The chemical problem at this site is how to hold a surface that mixes exposed hydrophobic side chains with many acidic ones. It lies mostly on a helix near the target's C-terminus and the loop that follows, so a binder has to cover nonpolar patches without stranding charges or backbone polar groups. The target is a phosphopantetheine-binding protein from Flavobacterium psychroterrae, possibly just one domain of it, and the binder is an antibody Fv.

Target sequence: QYVAPVTDLEIELVKIWQEVLGVETIGITDNFFELGGHSLSATVVINKIMKSLNIEISLRDFLFKNDIRGIAEVISEREWLTTEVSFKNEIII

Starting design: VH: QVQLQQPGAELVKPGASVKLSCKASGYTSKLNNINWVKQRPGQGLEWIGNIGLLSRRSHYNEKFKNKATLTVDTSSSTAYMQLSSLTSDDSAVYYCANFTQISAYWGQGTLVTVSA VL: DIVMTQAAPSVPVTPGESVSISCRSSKSLLDSNGNTYLYWFLQRPGQSPQLLIYRVSNRASGVPDRFSGSGSGTAFTLRISRVEAEDVGVYYCLQYSPPSSTFGAGTKLELK

A model of the two together, with the target as the first chain:
């Protein structure tokens, strides 16, 4: 069942997943692995989220949640505990 | 640094609602959340809840989940808290604040007075 | 929700003395990553609160080294060495970790 992105965060996450997976249509409840994702591509997604949104997500949390709705929940919890200096000065690209 | 600007006072009638604003300026690109805190005259601080600026998700102290509603307007860099069904118990100073792992930035607070 | 208890509502002190302020939580604040998000704030009369200590024991920017924090699990202490007149105010502990946050009731520091 296709569930469209509604929030700005969900829209951005869809864009990131489209870039990494090469899939045109992605719903927020679509399973990352059923769309062709793997641990390596999950790491690429996590790095893009850090770069564009300044939010760190562990590989374990990403693999456990496995869809955009679940990842958005993890991001919400991370918003509580963001460090100012670490993200600005420590991003390695 | 982030600066949070709140109106100084609001006078409201019992039973009404009020929408308090908290306008962010400065390094707002690093602003991740806004917390709201109540302080009655001569009393301590009570955490009301927070809202994530990116996720738009709110978390509430159980005591306030039927009293307060948190929203944000990112285009104006402004967070809002609506307080409903006001009573004299709601008369207090209400702070907005941004907390991180290593820092805290507070607004000056808005004094809400609920009076007939 | 976690309850934060500051058992002493006020603490009298003579300038130059050292004082400790206690804060206890109803459950451990140690998270699965080994972090503890316990904060101390000072609110001086007529002012917004200001951060003194973050994550149990780290001084915030600009805070004098006579302020120190310690503790773990459910028991935490703010220590103020060589108290000065400007230290008068109410000290609050705060636990700040999802899904909720809680202030202690506050401890007022008063000069004798």
């Amino acid at each position: 069942q296709y569930v469209a992105p509604v929030t700005d965060l969900e829209i951005e996450l869809v864009k990131i997943w489209q870039e990494v997976l090469g899939v045109e249509t992605i719903g927020i409840t679509d399973n990352f692995f059923e769309l062709g994702g793997h641990s390596l591509s999950a790491t690429v997604v996590i790095n893009k989220i850090m770069k564009s949104l300044n939010i760190e997500i562990s590989l374990r949390d990403f693999l456990f949640k496995n869809d955009i709705r679940g990842i958005a929940e993890v991001i919400s919890e991370r918003e509580w505990l963001t460090t100012e200096v670490s993200f600005k000065n420590e991003i390695i690209i | 640094q982030v600066q949070l600007q709140q109106p100084g006072a609001e006078l409201v009638k019992p039973g009404a609602s009020v929408k308090l604003s908290c306008k962010a300026s400065g390094y707002t690109s690093k602003l991740n959340n806004i917390n709201w805190v109540k302080q009655r005259p001569g009393q301590g601080l009570e955490w009301i809840g927070n809202i994530g600026l990116l996720s738009r998700r709110s978390h509430y102290n159980e005591k306030f989940k039927n009293k307060a509603t948190l929203t944000v307007d990112t285009s104006s860099s402004t967070a809002y808290m609506q307080l409903s069904s006001l009573t004299s118990d709601d008369s207090a100073v209400y702070y907005c604040a941004n907390f991180t792992q290593i820092s805290a930035y507070w607004g000056q607070g808005t004094l809400v007075t609920v009076s007939a | 929700d976690i309850v934060m208890t500051q058992a002493a509502p006020s603490v009298p002190v003579t300038p130059g003395e050292s004082v400790s302020i206690s804060c206890r939580s109803s459950k451990s604040l140690l998270d699965s990553n080994g972090n503890t998000y316990l904060y101390w704030f000072l609110q001086r009369p007529g002012q917004s609160p200001q951060l003194l200590i973050y994550r149990v024991s780290n001084r915030a920017s600009g805070v004098p080294d006579r302020f120190s924090g310690s503790g773990s699990g459910t028991a935490f202490t703010l220590r103020i060495s060589r108290v000065e007149a400007e230290d008068v105010g109410v000290y609050y502990c705060l636990q700040y970790s999802p899904p909720s946050s809680t202030f202690g009731a506050g401890t007022k520091l008063e000069l004798k």

Every structure here is a model, and every verdict on binding comes from computation rather than experiment. Numbering runs sequentially along each chain, not by an antibody scheme. Binder residues are labelled heavy or light, and unlabelled residues belong to the target. Each variant is built on and compared with the reference, meaning the best design so far.

## Variant 1: light 97

The edit is light p.Ser97Asp, at a CDR-L3 serine that only grazes the target's Trp80. It is predicted to diminish binding. No reliable pose emerges, so the contacts offer no explanation, though an added carboxylate may be unwelcome near an acidic surface. The starting design remains the reference.

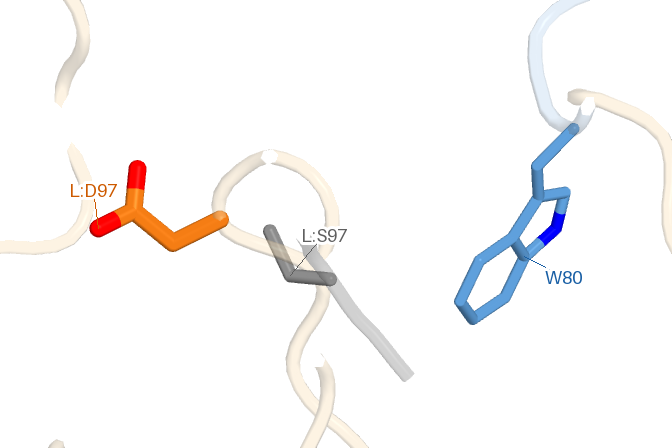
Light p.Ser97Asp beside Trp80, with the old side chain gray, the new one orange and target residues blue, as in all the close-ups. The close-ups each come from a single predicted structure, whose polar contacts are dashed; the text goes by what most predictions agree on, which may be fewer bonds.

## Variant 2: heavy 33 and 56, light 96

This combines heavy p.Asn33Ser + heavy p.Arg56Ser + light p.Tyr96Arg. Heavy Asn33 in CDR-H1 hydrogen-bonds to the Glu79 backbone, heavy Arg56 in CDR-H2 brushes Asp8, and light Tyr96 in CDR-L3 rests against Trp80.

Computed binding goes up sharply, and this becomes the reference. Heavy Ser33 lies against Glu79 and heavy Ser56 against Thr7. Light Arg96 hydrogen-bonds to Trp80 through its own backbone, while its side chain reaches the Trp80 backbone. Heavy Leu31 gains Arg78 and Glu79, whereas heavy Asn32 loses its hold on Thr82 and light Pro98 leaves Glu77. The new polar anchoring plausibly helps, but the credit cannot be divided among the edits.

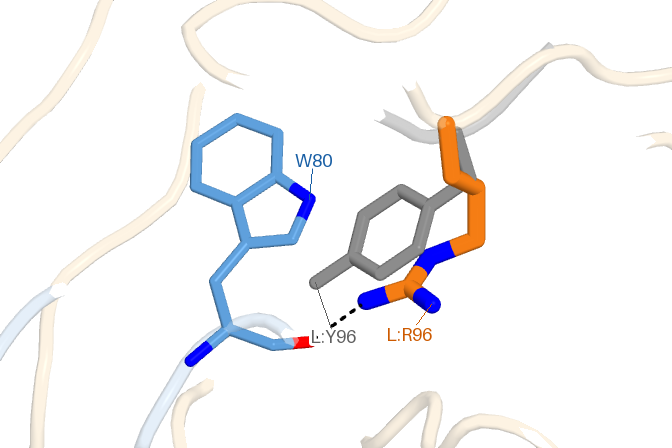
Light p.Tyr96Arg at Trp80, with the old binder laid onto the new pose.

## Variant 3: heavy 54

Heavy p.Leu54Ile alters a CDR-H2 residue that contacts the target's Ile55 and Ile75 and bonds to Glu79 through its backbone. The edit is predicted to be advantageous and is carried forward. Isoleucine keeps those contacts and adds Leu9, while heavy Val2 picks up Ser86. Branching closer to the backbone probably fits this aliphatic patch better.

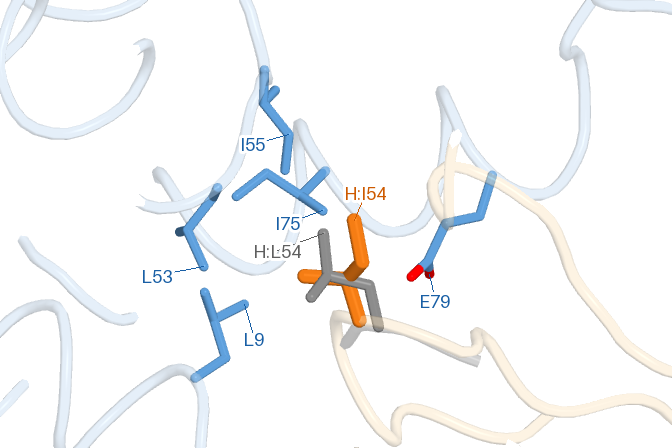
Heavy p.Leu54Ile among the target's Leu9, Leu53, Ile55, Ile75 and Glu79.

## Variant 4: light 96

Light p.Arg96Leu replaces the arginine that hydrogen-bonds with Trp80. This is predicted to be severely damaging, so the arginine stays. Leucine leans on Leu81 without those bonds, and the pose moves. Heavy Leu31 leaves Arg78 and Glu79, and heavy Val2 leaves Ser86, although heavy Asn32 and heavy Ile54 find new contacts. The likely lesson is that nonpolar contact here cannot replace a donor that holds the target's backbone in place.

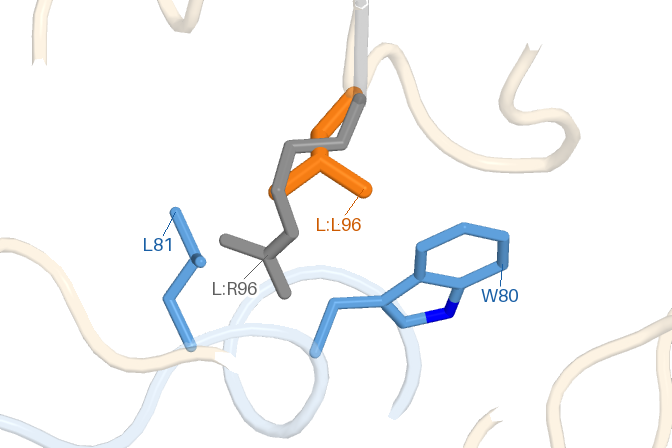
Light p.Arg96Leu near Trp80 and Leu81, with the old binder laid onto the new pose.

## Variant 5: heavy 57

In heavy p.Arg57Ile, the outgoing CDR-H2 arginine lies along Glu73 and Ser76. The change is predicted to boost binding, and it joins the reference. Isoleucine sits on Ala72 and Ser76. The arginine's salt bridge to Glu73 in the starting design was already absent, so a compact hydrophobe probably covers these small helix residues at little cost.

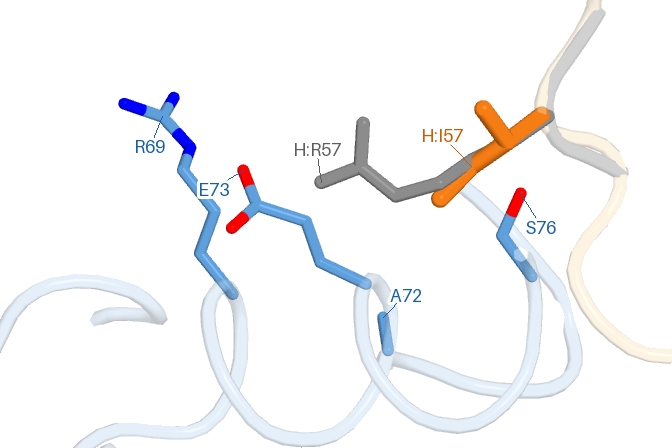
Heavy p.Arg57Ile with Arg69, Ala72, Glu73 and Ser76.

## Variant 6: heavy 53

Heavy p.Leu53Tyr changes a CDR-H2 residue whose contact is a backbone hydrogen bond to Glu79. It is predicted to be harmless but no improvement, and is not kept. Tyrosine makes the same bond, as one would expect when the main chain does the work.

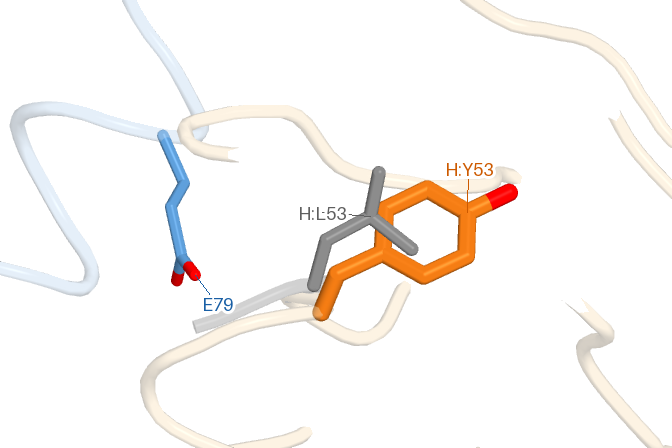
Heavy p.Leu53Tyr beside Glu79.

## Variant 7: heavy 57

Heavy p.Ile57Leu swaps the isoleucine on Ala72 and Ser76 for its isomer. Computed binding holds steady, and the reference is unchanged. Leucine covers the same residues plus Glu73, suggesting that aliphatic character matters more here than exact branching.

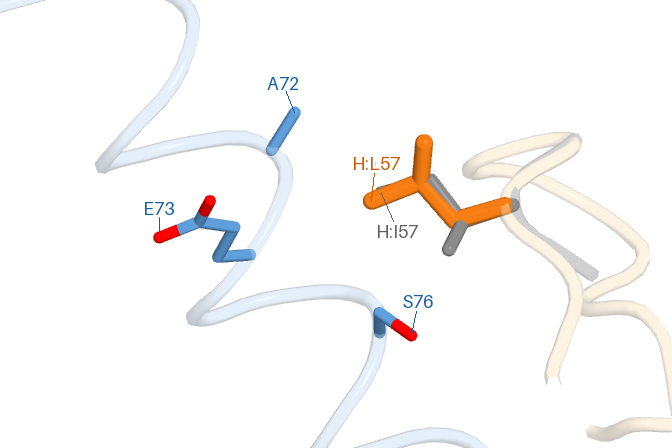
Heavy p.Ile57Leu against Ala72, Glu73 and Ser76.

## Variant 8: heavy 31

Heavy p.Leu31Lys puts a charge in CDR-H1, where leucine lies against Arg78 and Glu79 and its backbone bonds to Thr82. The edit is predicted to be tolerated, with no gain to carry forward. Lysine preserves these contacts and forms a salt bridge with Glu84. That pairing may merely repay the cost of taking the charges partly out of water.

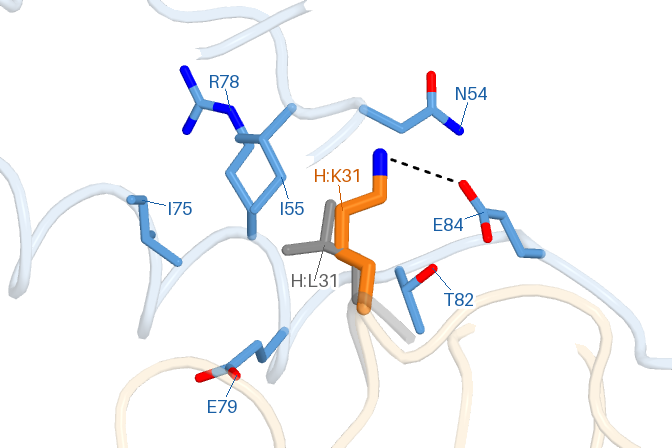
Heavy p.Leu31Lys near Arg78, Glu79, Thr82 and Glu84.

## Variant 9: heavy 59

Heavy p.His59Phe exchanges a CDR-H2 ring that rests on Trp80. Predicted binding is about the same, so histidine stays. Phenylalanine meets Trp80 too, and either flat ring seems to serve.

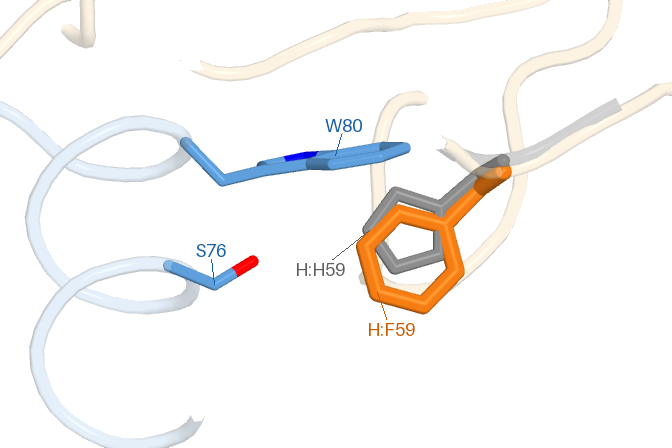
Heavy p.His59Phe with Ser76 and Trp80.

## Variant 10: heavy 31 and 105, light 96

The edits are heavy p.Leu31Phe + heavy p.Tyr105Leu + light p.Arg96Glu. Heavy Leu31 engages Arg78, Glu79 and Thr82, heavy Tyr105 in CDR-H3 skims Ser86, and light Arg96 bonds with Trp80.

Together they are predicted to be very harmful and are discarded. Heavy Phe31 adds Ile55 but drops the Thr82 bond, and heavy Leu105 meets Phe87. Light Glu96 still hydrogen-bonds to Trp80, but the bonds involving backbone are gone. Variant 4 makes the lost arginine a suspect, since a carboxylate cannot donate to a carbonyl, though the other edits may contribute.

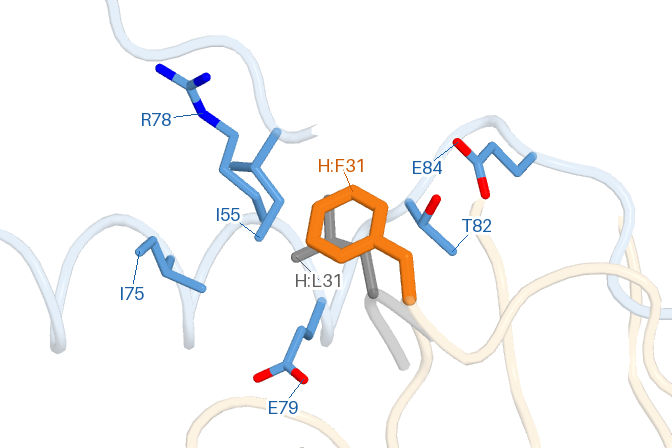
Heavy p.Leu31Phe among Ile55, Ile75, Arg78, Glu79, Thr82 and Glu84.

## Variant 11: heavy 33

Heavy p.Ser33Arg lengthens a residue that now only brushes Glu79 and Trp80. The predicted effect on binding is neutral, and serine is retained. Arginine lies against both, forms a salt bridge with Glu79 and bonds to the side chain and backbone of Ser76. Desolvating and ordering such a flexible side chain may cancel those gains.

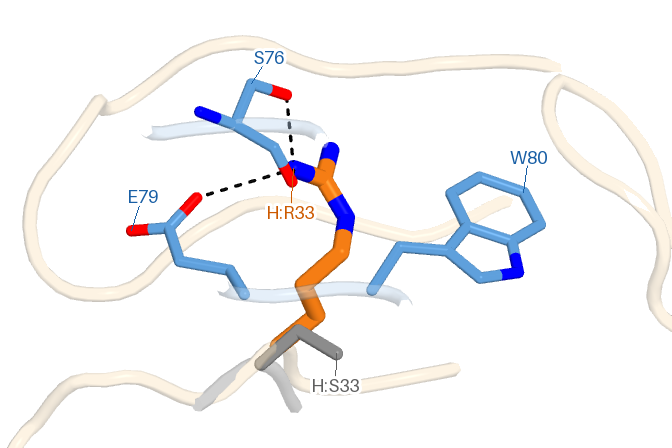
Heavy p.Ser33Arg with Ser76, Glu79 and Trp80.

## Variant 12: heavy 31 and 56, light 98

This one carries heavy p.Leu31Phe + heavy p.Ser56Arg + light p.Pro98Tyr. Heavy Leu31 contacts Arg78, Glu79 and Thr82, heavy Ser56 touches Thr7, and light Pro98 in CDR-L3 sits against Trp80 and Leu81.

Computed binding goes down steeply, and the reference stands. With no trustworthy pose, the cause is open. Every edit adds bulk, and removing the proline may also loosen its loop.

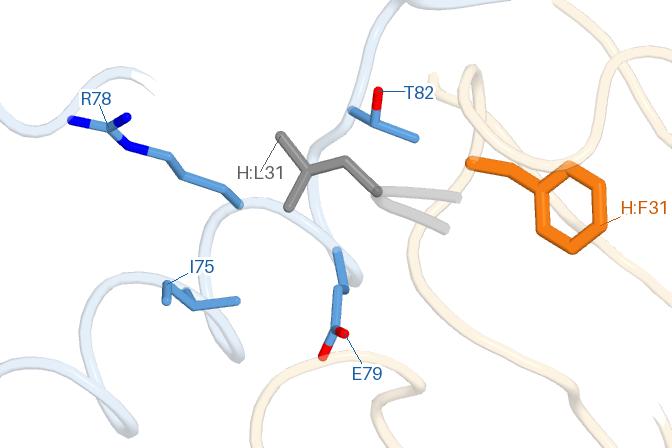
Heavy p.Leu31Phe near Ile75, Arg78, Glu79 and Thr82, with the variant laid onto the earlier design's pose.

## Variant 13: heavy 28

Heavy p.Thr28Phe changes a CDR-H1 residue in glancing contact with Val85, Ser86 and Glu90. It is predicted to be tolerated without benefit and is left out. The ring only skims Phe87, probably burying too little surface to matter.

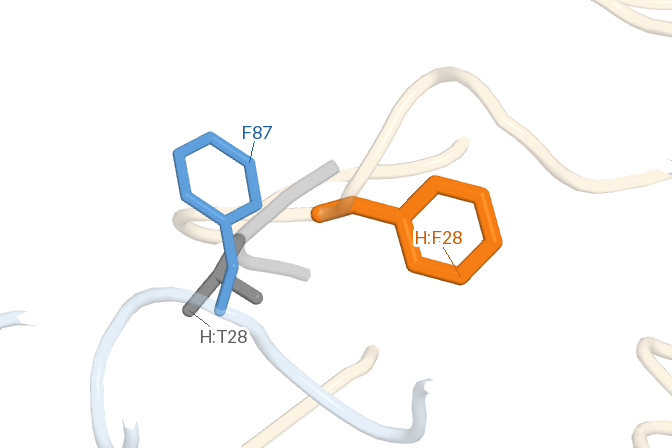
Heavy p.Thr28Phe near Phe87, with the old binder laid onto the new pose.

## Variant 14: heavy 32, 50 and 59

Here the edits are heavy p.Asn32Arg + heavy p.Asn50Ile + heavy p.His59Trp. Heavy Asn32 in CDR-H1 lightly touches Glu79, Thr82 and Glu84, while heavy Asn50 and heavy His59 in CDR-H2 flank Trp80.

The combination is predicted to diminish binding greatly and is dropped. Heavy Arg32 lies on Glu79 and Thr82, both other replacements keep Trp80, and heavy Trp59 bonds to Ser76. Heavy Ser33 also gains a bond to the Glu79 backbone. However, the pose shifts, separating heavy Leu31 from Arg78, heavy Ile54 from Ile75 and heavy Ser56 from Thr7. The combined bulk may disturb the wider fit.

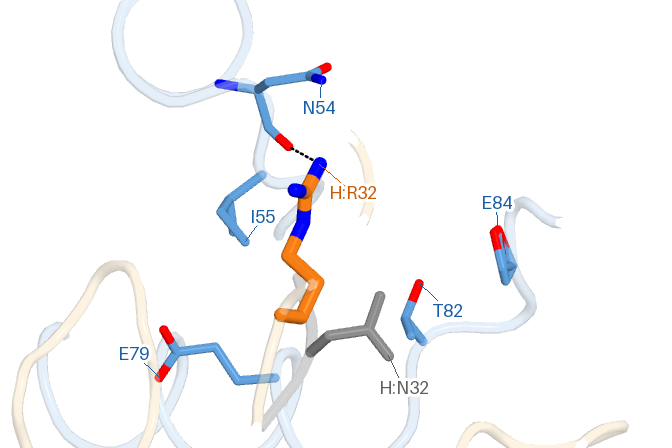
Heavy p.Asn32Arg with Asn54, Ile55, Glu79, Thr82 and Glu84.

## Variant 15: heavy 27 and 103, light 98

This set is heavy p.Tyr27Glu + heavy p.Ser103Ala + light p.Pro98Lys. Heavy Tyr27 in CDR-H1 grazes Ser86, heavy Ser103 in CDR-H3 grazes Val85, and light Pro98 contacts Trp80 and Leu81.

It is predicted to be damaging, so none of it is kept. Heavy Glu27 has no stable contact, and heavy Ala103 brushes Glu84. Light Lys98 keeps Trp80 and forms a salt bridge with Glu77 but gives up Leu81. Heavy Ile54 loses Ile55, heavy Ile102 trades Val85 for Glu84, and heavy Ser33 bonds to the Glu79 backbone. Lost hydrophobic contact may outweigh the polar gains, though no single edit can be blamed.

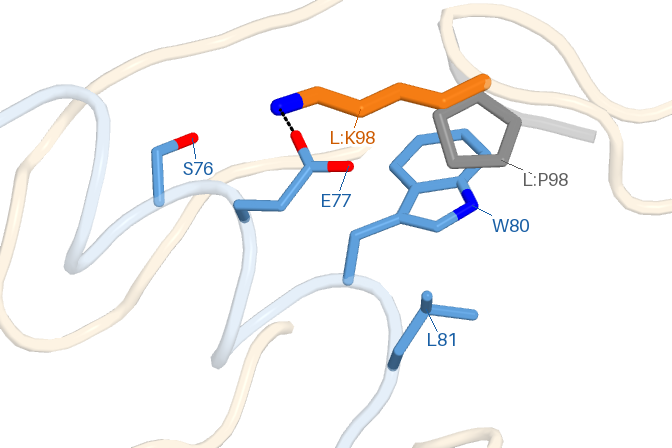
Light p.Pro98Lys near Ser76, Glu77, Trp80 and Leu81.

## Variant 16: heavy 55 and 57, light 97

The changes are heavy p.Ser55Leu + heavy p.Ile57Val + light p.Ser97Asn. Heavy Ser55 in CDR-H2 touches Ser76 and bonds to Glu79 through both hydroxyl and backbone. Heavy Ile57 covers Ala72 and Ser76, and light Ser97 grazes Trp80.

Computed binding drops a long way, leaving the reference in place. The model settles on no dependable pose. Losing the heavy Ser55 hydroxyl is a plausible cause, but so is editing light Ser97, which also left the pose uncertain in variant 1.

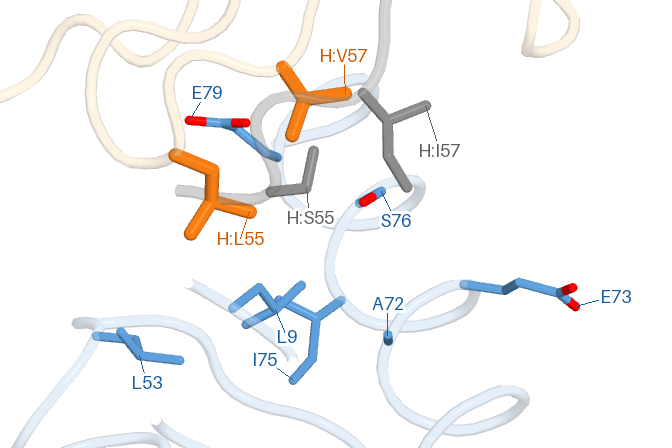
Heavy p.Ser55Leu + heavy p.Ile57Val near Ala72, Glu73, Ile75, Ser76 and Glu79.

## Variant 17: heavy 27

Heavy p.Tyr27Trp enlarges the ring that skims Ser86. This is predicted to be harmless, with no advantage to keep. Tryptophan finds no lasting contact, and heavy Ile102 slips off Val85, suggesting that this edge contributes little.

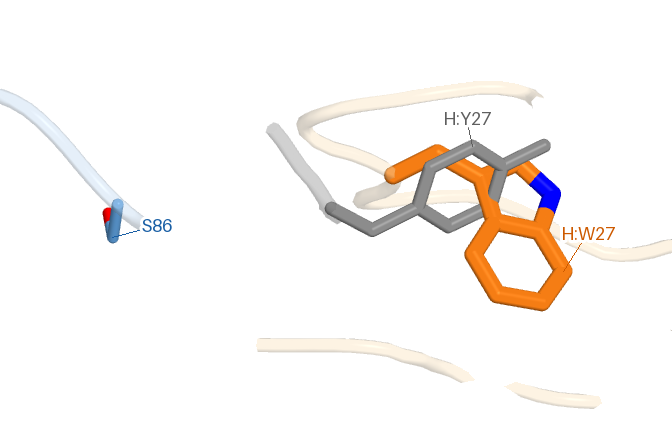
Heavy p.Tyr27Trp near Ser86.

## Variant 18: heavy 54

Heavy p.Ile54Tyr puts a ring where isoleucine meets Leu9, Ile55 and Ile75 and bonds to Glu79 through its backbone. The edit is predicted to be harmful and is not adopted. Tyrosine retains everything except Ile75, and heavy Lys30 gains a bond to the backbone of the target's Leu53. A flat ring probably fills this patch less well than a branched aliphatic side chain.

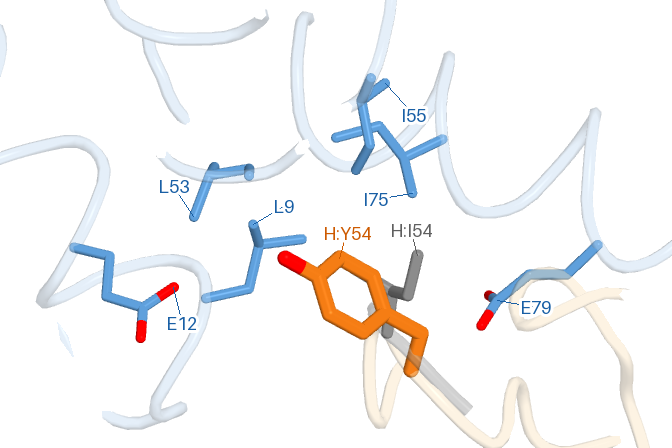
Heavy p.Ile54Tyr among the target's Leu9, Glu12, Leu53, Ile55, Ile75 and Glu79.

## The resulting design

The best design is variant 5, which carries heavy p.Asn33Ser + heavy p.Leu54Ile + heavy p.Arg56Ser + heavy p.Arg57Ile + light p.Tyr96Arg. It is predicted to bind far better than the start, and its interface is modelled with confidence.

Final design: VH: QVQLQQPGAELVKPGASVKLSCKASGYTSKLNSINWVKQRPGQGLEWIGNIGLISSISHYNEKFKNKATLTVDTSSSTAYMQLSSLTSDDSAVYYCANFTQISAYWGQGTLVTVSA VL: DIVMTQAAPSVPVTPGESVSISCRSSKSLLDSNGNTYLYWFLQRPGQSPQLLIYRVSNRASGVPDRFSGSGSGTAFTLRISRVEAEDVGVYYCLQRSPPSSTFGAGTKLELK

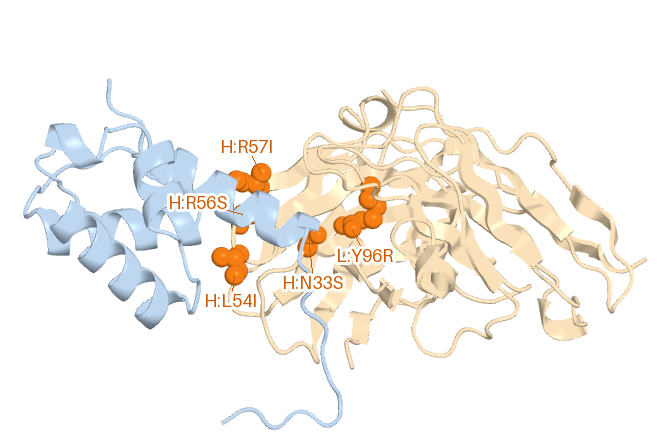
The whole final complex, with the target pale blue, the binder pale orange and side chains that differ from the start as orange spheres.

## What this target wants

The predictions favor a binder centered on the stretch from Glu79 to Thr82. Glu79 takes hydrogen bonds from the backbone of heavy 53 to 55 and the heavy Ser55 hydroxyl. Trp80 is surrounded by heavy Trp47, heavy Asn50, a histidine or phenylalanine at heavy 59, and light Pro98, with light Arg96 anchoring its backbone. Light Tyr37 covers Leu81, and heavy Gln101 bonds to the backbone of Leu81 and Thr82, although neither binder residue was varied.

Beside this core, the predictions favor aliphatic side chains: isoleucine at heavy 54 for Leu9, Ile55 and Ile75, and isoleucine or leucine at heavy 57 for Ala72 and Ser76. Extra salt bridges from heavy 31 or 33 and larger rings at heavy 27, 28 or 53 bring no computed gain.

They argue against leucine at light 96, tyrosine at heavy 54 and aspartate at light 97. More tentatively, since the evidence comes from combined edits, they discourage replacing heavy Ser55 or light Pro98, reversing the charge at light 96, and adding several bulky residues at once around Glu79 and Trp80.